The target was an SMI1/KNR4 family protein from Acidimicrobiales, possibly a single domain of it, and the binder was a 72-residue miniprotein.

Target sequence: MPGHLRSCDDEAMGAPVDRELLDRLDAALAAIAEAVPWAERSANRVVWATGAADAGNDVDDDLGDVARFDRQCSEIRAADVGNGWFVHPADRRRPRSDVPTEIDGFGPCTPFGSSGGGDWFVLSADGSVWMLPPSTIRNGHYEPGPVAITQVAPSIRGFVEVILAAATSEP

Starting binder: MRVDLYAYIQNPDGEATWVRFKEVELDEGEYRVYTIRHDDEEYRYRVVVRNGRPKVTQLDARPRIFVYAVIA

A model of the two together, with the target as the first chain:
């Protein structure tokens, strides 16, 4: 009788991005770098995480879905997909006064990436991914401006799928 | 064409800095990659002329420094 199952309620929010999805994304990015004369492989690739995490089975950390994603992939660079899509390495996501960790009027968020247009990509408390257009950030508080924030995906996995769809639909 | 490149740097205190840092001549289909070093980090940008217009692509995106191209 299974008596120690992890919470199934985390599947939509904490479902890991699998290696197959990341391999498909990396292949699509490599194809763009090969086809576009000025595109570089180094600006269009998945950067893999080193080794398996050896201590994180029961980690209830502040990063949540981003930390779980980071166990598989250390960075995504998709500079030549649309306006650019980036998932930053963990050491580039540390809290600073100019990094959004709270959205005024919406609640806490976990930053993990950006667009080539200066938007932040963040996880909200429910695990959905939001795009924050450029606006004032004071002591980690993002102050919404005239351009509204938008939900990009319901999860980190969904976000990677959005990038993959864009990378495979490039004109 | 002649293209002026400006860097816009968002500072933590909410102030912004504008700097014109390069003037370049680029013809259709030509490109250049520029590196800006700020706070011990490098930010790379590609400028390409396509369809008679300069386009800037940030190659190492973190929303701190933006580069804009203006036809001179």
């Amino acid at each position: 009788m299974p008596g120690h199952l992890r919470s199934c309620d985390d599947e939509a929010m904490g479902a890991p991005v699998d290696r197959e999805l990341l391999d498909r994304l990396d292949a699509a990015l490599a194809a763009i770098a090969e086809a576009v004369p000025w595109a570089e492989r180094s600006a269009n690739r998945v950067v893999w995480a080193t080794g398996a995490a050896d201590a994180g089975n029961d980690v209830d950390d502040d990063l949540g879905d981003v930390a779980r994603f980071d166990r598989q992939c250390s960075e995504i660079r998709a500079a030549d997909v649309g306006n650019g899509w980036f998932v930053h390495p963990a050491d580039r996501r540390r809290p600073r006064s100019d990094v959004p960790t709270e959205i005024d009027g919406f609640g806490p968020c976990t930053p993990f990436g950006s667009s080539g247009g200066g938007d932040w990509f963040v996880l909200s408390a429910d695990g959905s991914v939001w795009m924050l257009p450029p606006s004032t950030i004071r002591n980690g508080h993002y102050e919404p401006g005239p351009v509204a924030i938008t939900q990009v995906a319901p999860s980190i996995r969904g976000f990677v799928e959005v990038i993959l769809a864009a990378a495979t639909s490039e004109p | 064409m002649r293209v002026d490149l400006y860097a816009y740097i968002q500072n933590p205190d909410g102030e912004a800095t504008w700097v014109r840092f390069k003037e370049v001549e680029l013809d259709e289909g030509e490109y250049r990659v520029y590196t800006i070093r700020h706070d011990d980090e490098e930010y790379r940008y590609r400028v390409v002329v396509r369809n008679g217009r300069p386009k800037v692509t940030q190659l190492d995106a973190r929303p701190r420094i933006f580069v804009y191209a203006v036809i001179a």

The site on the target consisted largely of loops. It included the aromatic residues W38, F86, H88 and W120, a glycine stretch at G116–G118, the P134–R138 loop, and charged groups such as D80, R92, R96 and D98. All structures and effects described here were predictions from a structural model and were not verified by experiment. Each mutant was compared with its parent, the best design up to that point.

## Mutant 1: T57S, P63S

In the starting binder, T57 rested on target A79, and P63 lay against target S114, G118 and W120. Both became serine. Predicted binding was much weaker, and the parent was kept. The model could not place the mutant reliably. Losing nonpolar surface and the proline's restraint on its loop may both have contributed.

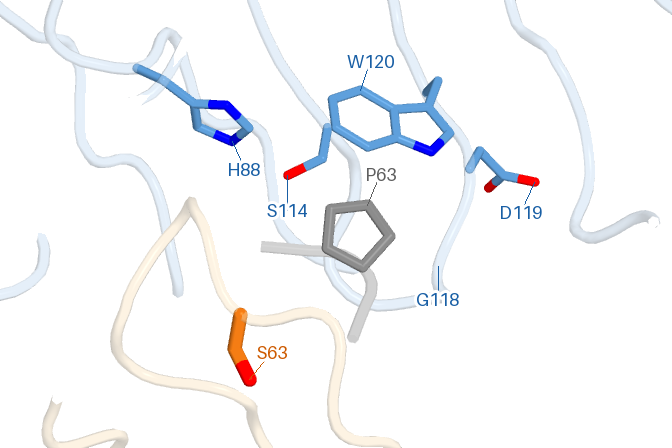
P63S overlaid on the parent's pose near target H88, S114, G118 and W120, with the old side chain gray, the new one orange and target residues blue. Only one of the repeated predictions is pictured each time, with dashes for its possible hydrogen bonds; some don't hold up in repeat predictions, and the text doesn't count them.

## Mutant 2: R50E, T57A, L59V, A61V

Binder R50 touched target W38, T57 touched A79, and L59 touched A43. Binder A61 met target F86 and formed backbone hydrogen bonds with H88 and S114. The mutant was predicted to bind worse and was set aside.

E50 and A57 kept their partners, V59 only grazed target E40 and A43, and V61 lay against F86 and H88 without the hydrogen bonds. The binder shifted, so that its P63 left target S114 and G118 for H88, while its Y8 and P12 reached P134 and S97, respectively. No single change could be blamed.

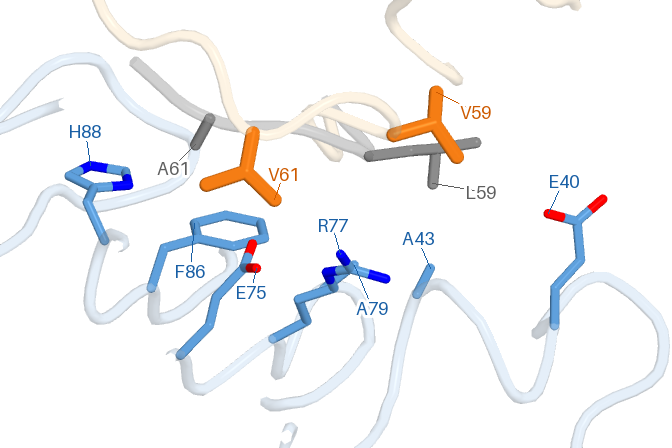
A61V and L59V with target E40, A43, F86 and H88.

## Mutant 3: L5V, Y6K, D39W, R62D

Binder L5, Y6 and D39 had no persistent contact with the target, whereas R62 lay against target R92, bringing like charges together. Predicted binding was improved, and this mutant became the parent.

D62 formed a salt bridge with R92, although binder A61 lost its hydrogen bonds to target H88 and S114. Turning repulsion into attraction was the likeliest explanation, since the other new residues stayed clear of the target, but R62D was not tested alone.

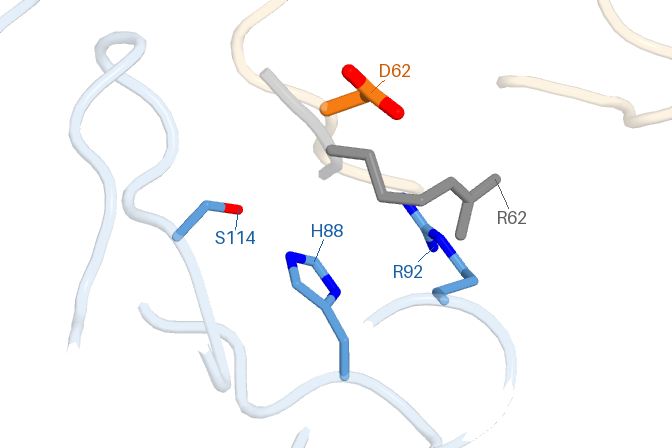
R62D beside target H88, R92 and S114.

## Mutant 4: R50P, T57I

These strand changes replaced binder R50, which rested on target W38, and T57, which rested on A79. The calculation strongly disfavored the pair, so the parent stood. I57 still reached A79, but P50 made no lasting contact. Proline lacks both the reach of arginine and a backbone NH for strand pairing, so it may have harmed the sheet as well as the interface.

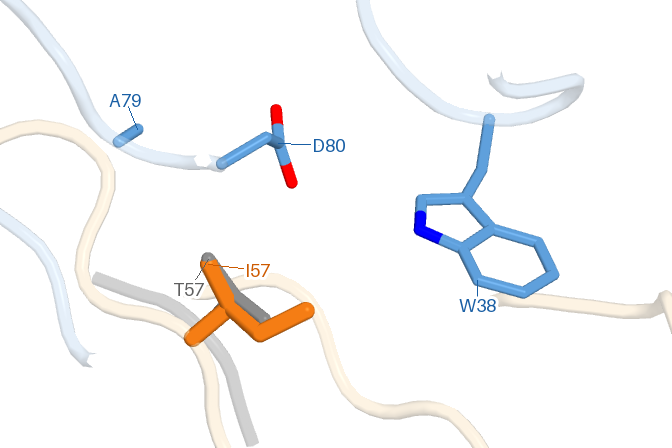
T57I near target W38, A79 and D80.

## Mutant 5: R46P, R50N, L59Y, P63A

Binder R46 lay along target W38, hydrogen-bonded to its backbone and formed a salt bridge with D80. Binder R50 also touched W38, L59 brushed E40, A43, A79 and F86, and P63 sat against S114, G118 and W120. Predicted binding was greatly reduced, and the changes were discarded. No dependable complex emerged. Proline could not have reproduced the polar bonds of R46, though the other changes may also have been costly.

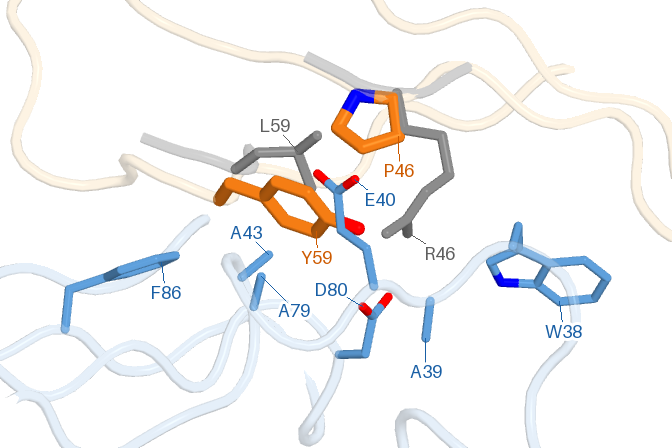
L59Y and R46P overlaid on the parent's pose, with target W38, E40, A43 and D80.

## Mutant 6: L59A, P63N

Both changes fell in one binder loop, where L59 lightly touched the target around A43 and P63 met S114, G118 and W120. This mutant was predicted to bind far worse and was not kept. Its position on the target was uncertain. Because L59 contributed little contact, the more probable cause was the loss of the proline ring beside W120.

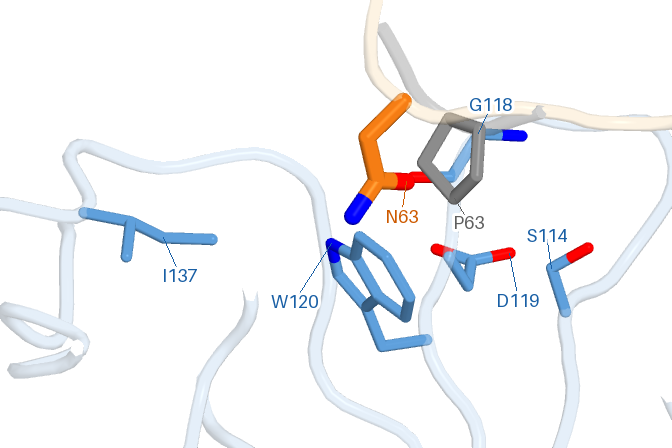
P63N overlaid on the parent's pose, with target S114, G118 and W120.

## Mutant 7: T57A, A61P

Binder T57 contacted target A79, while A61 contacted F86 and now had a backbone hydrogen bond to R92. The calculation favored the mutant, which replaced the parent.

A57 stayed on A79, and P61 lay against F86 and H88. As the binder shifted, its R50 gained a hydrogen bond to the backbone of target P171, Q58 reached F86, and P63 exchanged G118 for H88. Binder P12 drew back from target D98, and R44 lost a salt bridge with E40. Proline may have stiffened the loop while presenting a ring to the aromatic residues, but its effect was not separated from that of T57A.

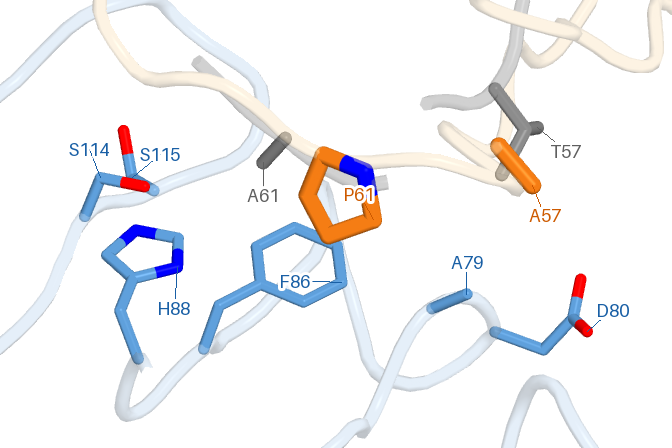
A61P and T57A with target A79, F86 and H88.

## Mutant 8: G29I, R50I

Binder G29 skimmed target W38, and R50 both covered W38 and bonded to the P171 backbone. With isoleucine at each position, predicted binding was far weaker, and mutant 7 remained the parent. The model found no convincing placement. An isoleucine side chain could not have supplied that hydrogen bond, and added bulk at position 29 may have crowded W38.

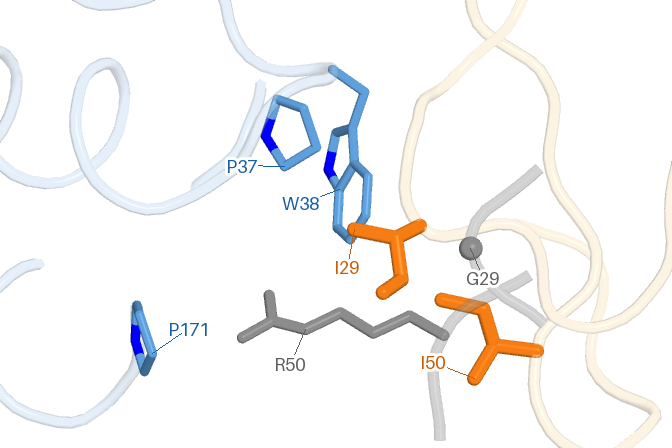
R50I and G29I overlaid on the parent's pose, beside target W38 and P171.

## Mutant 9: L59R, R64N

Binder L59 made glancing contact with target E40 and A43. Binder R64 formed a salt bridge with target D98 but also lay near the positive R96. The mutant was heavily disfavored by the calculation and was dropped. With no trustworthy pose, the cause was unclear, although asparagine would have given up the salt bridge and arginine might have fitted poorly at position 59.

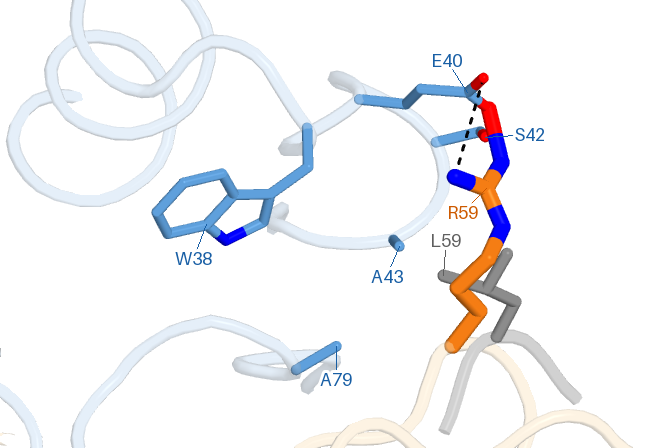
L59R near target E40, A43 and A79.

## Mutant 10: V48I, P63A

Binder V48 sat against target W38, and P63 against H88, S114 and W120. Predicted binding was sharply reduced, leaving the parent in place. I48 still touched W38, but A63 retained only W120, and binder R50 lost its bond to target P171. Alanine was probably too small to fill the proline's place, and the larger I48 may have disturbed nearby R50.

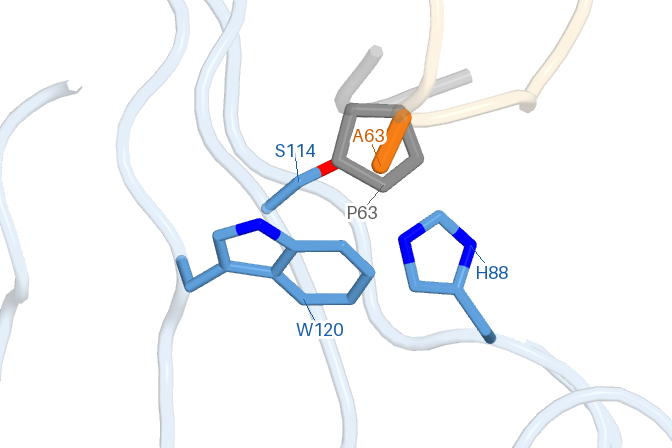
P63A with target H88, S114 and W120.

## Mutant 11: I9V, R50V, R64D, F66Y

Binder I9 had no regular target partner. R50 engaged target W38 and P171, R64 lay between R96 and D98, and F66 covered G117, G118 and P134. The mutant was predicted to bind much worse and was not carried forward.

V50 kept only W38, and Y66 only G118. D64 paired with R96 but now faced the like charge of D98, trading one repulsion for another. Binder R44 regained target E40, while P61 lost H88. The thinner contacts at positions 50 and 66 plausibly contributed.

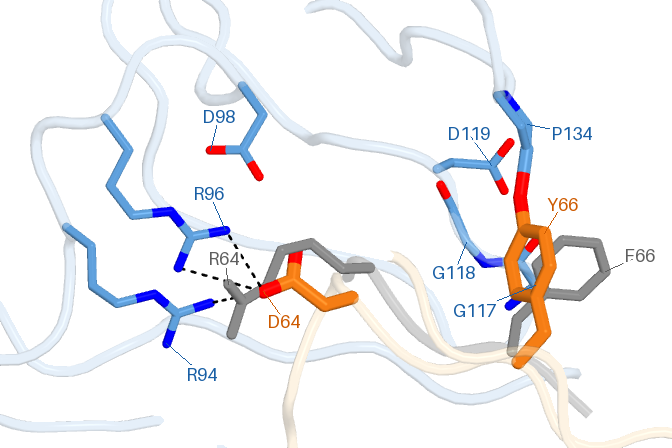
F66Y and R64D with target R96, D98, G117, G118 and P134.

## Mutant 12: P12K, R44T, A57R, F66L

Binder P12 just reached target D98 and I137, and R44 had no stable contact. A57 rested on target A79, and F66 on G117, G118 and P134. Predicted binding was considerably weaker, so the parent was retained. The complex could not be modelled with confidence. Arginine may have been too large beside A79, and leucine lacked the flat face that phenylalanine offered the exposed glycine backbone.

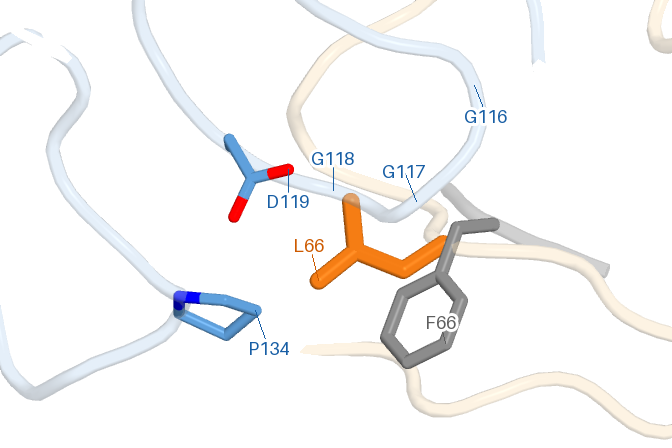
F66L overlaid on the parent's pose, with target G117, G118 and P134.

## Mutant 13: R46P, R50P

Both binder arginines lay against target W38, with R46 also bonding to its backbone and to D80, and R50 to the P171 backbone. The calculation disfavored the mutant by a wide margin, and it was abandoned. No reliable binding mode was found. The prolines removed these polar groups and probably distorted the strand that carried them.

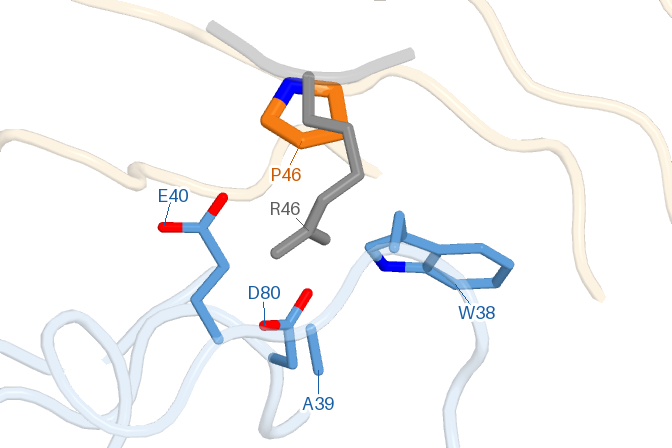
R46P near target W38 and D80.

## Mutant 14: Q10W, V56R

Binder Q10 and V56 made only slight contact with target S135 and N83, respectively. Predicted binding was essentially unchanged, and the parent was kept. W10 merely brushed S135 and T136. R56 hydrogen-bonded to the backbone of target N83 and G116, but binder P63 lost H88, so gains and losses may have cancelled.

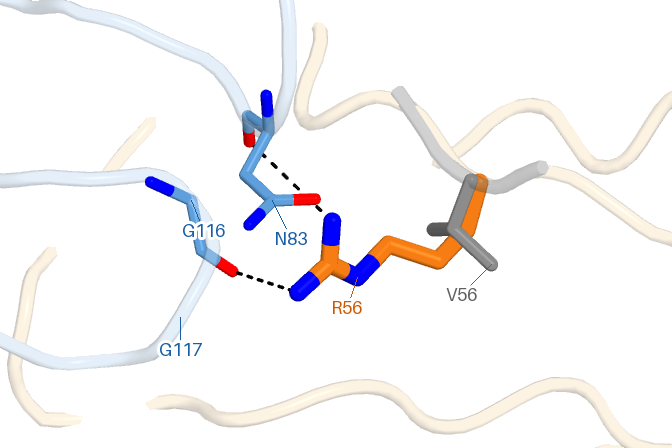
V56R with target N83, G116 and G117.

## Mutant 15: G14Q, R46H, V48A, P63E

Binder G14 grazed target S135–I137, R46 engaged W38 and D80, V48 touched W38, and P63 met H88, S114 and W120. Predicted binding was greatly reduced, and none of the changes was adopted. The model gave no credible pose. Shortening the side chains at W38 and putting a charge beside W120 probably weakened separate parts of the interface at once.

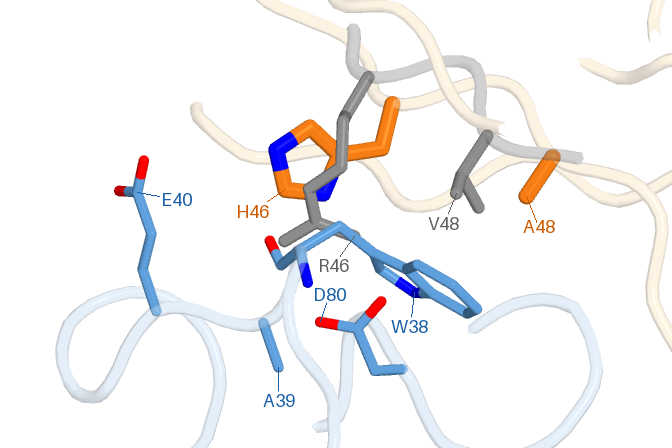
R46H and V48A beside target W38 and D80.

## Mutant 16: Q10R, A16I

Binder Q10 lay at the edge of target S135, and A16 made no consistent contact. Predicted binding was stronger, and the mutant was adopted.

R10 hydrogen-bonded to the S135 backbone and lay against I137, while I16 met P134 and S135. The longer side chains apparently extended the interface over this target loop, though their separate contributions were unknown. The gain came even though binder P61 lost target H88 and R64 lost its salt bridge with D98.

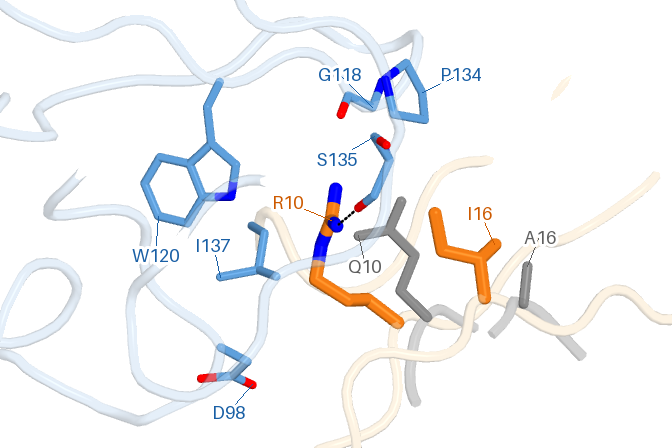
Q10R and A16I with target P134, S135 and I137.

## The final design

Mutant 16 was the best design overall and was predicted to bind far better than the starting binder, with a confidently modelled interface. It carried L5V, Y6K, Q10R, A16I, D39W, T57A, A61P and R62D.

Final binder: MRVDVKAYIRNPDGEITWVRFKEVELDEGEYRVYTIRHWDEEYRYRVVVRNGRPKVAQLDPDPRIFVYAVIA

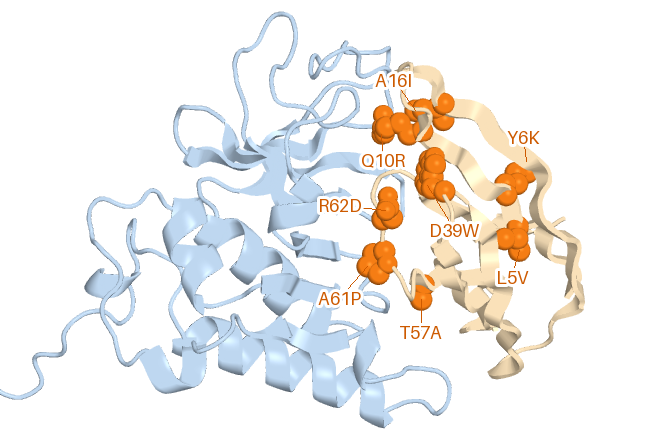
The final complex, with the target pale blue, the binder pale orange and side chains that differ from the start shown as orange spheres.

Because changes were always made together, the preferences at individual positions remained inferences. Around target W38, the predictions favored binder Y31, V48, R46 and R50, the arginines combining long contact surfaces with polar bonds to the W38 backbone, D80 and the P171 backbone. In the central binder loop they favored proline at 61 against target F86, an acid at 62 opposite R92, and proline at 63 against H88 and W120. A small residue at binder position 57 suited target A79, and phenylalanine at 66 suited G117, G118 and P134. The target's P134–I137 loop was best served by a long hydrogen-bond donor at binder position 10 together with a branched nonpolar residue at 16.

Every mutant that replaced binder R46, V48, R50, L59, P63, R64 or F66 was disfavored, although the contacts explained this poorly for L59, and R64 ultimately did without its salt bridge. The predictions argued most consistently against replacing P63 or the arginines at target W38, and they also suggested avoiding proline in that strand, bulk at position 57 and a positive charge facing target R92.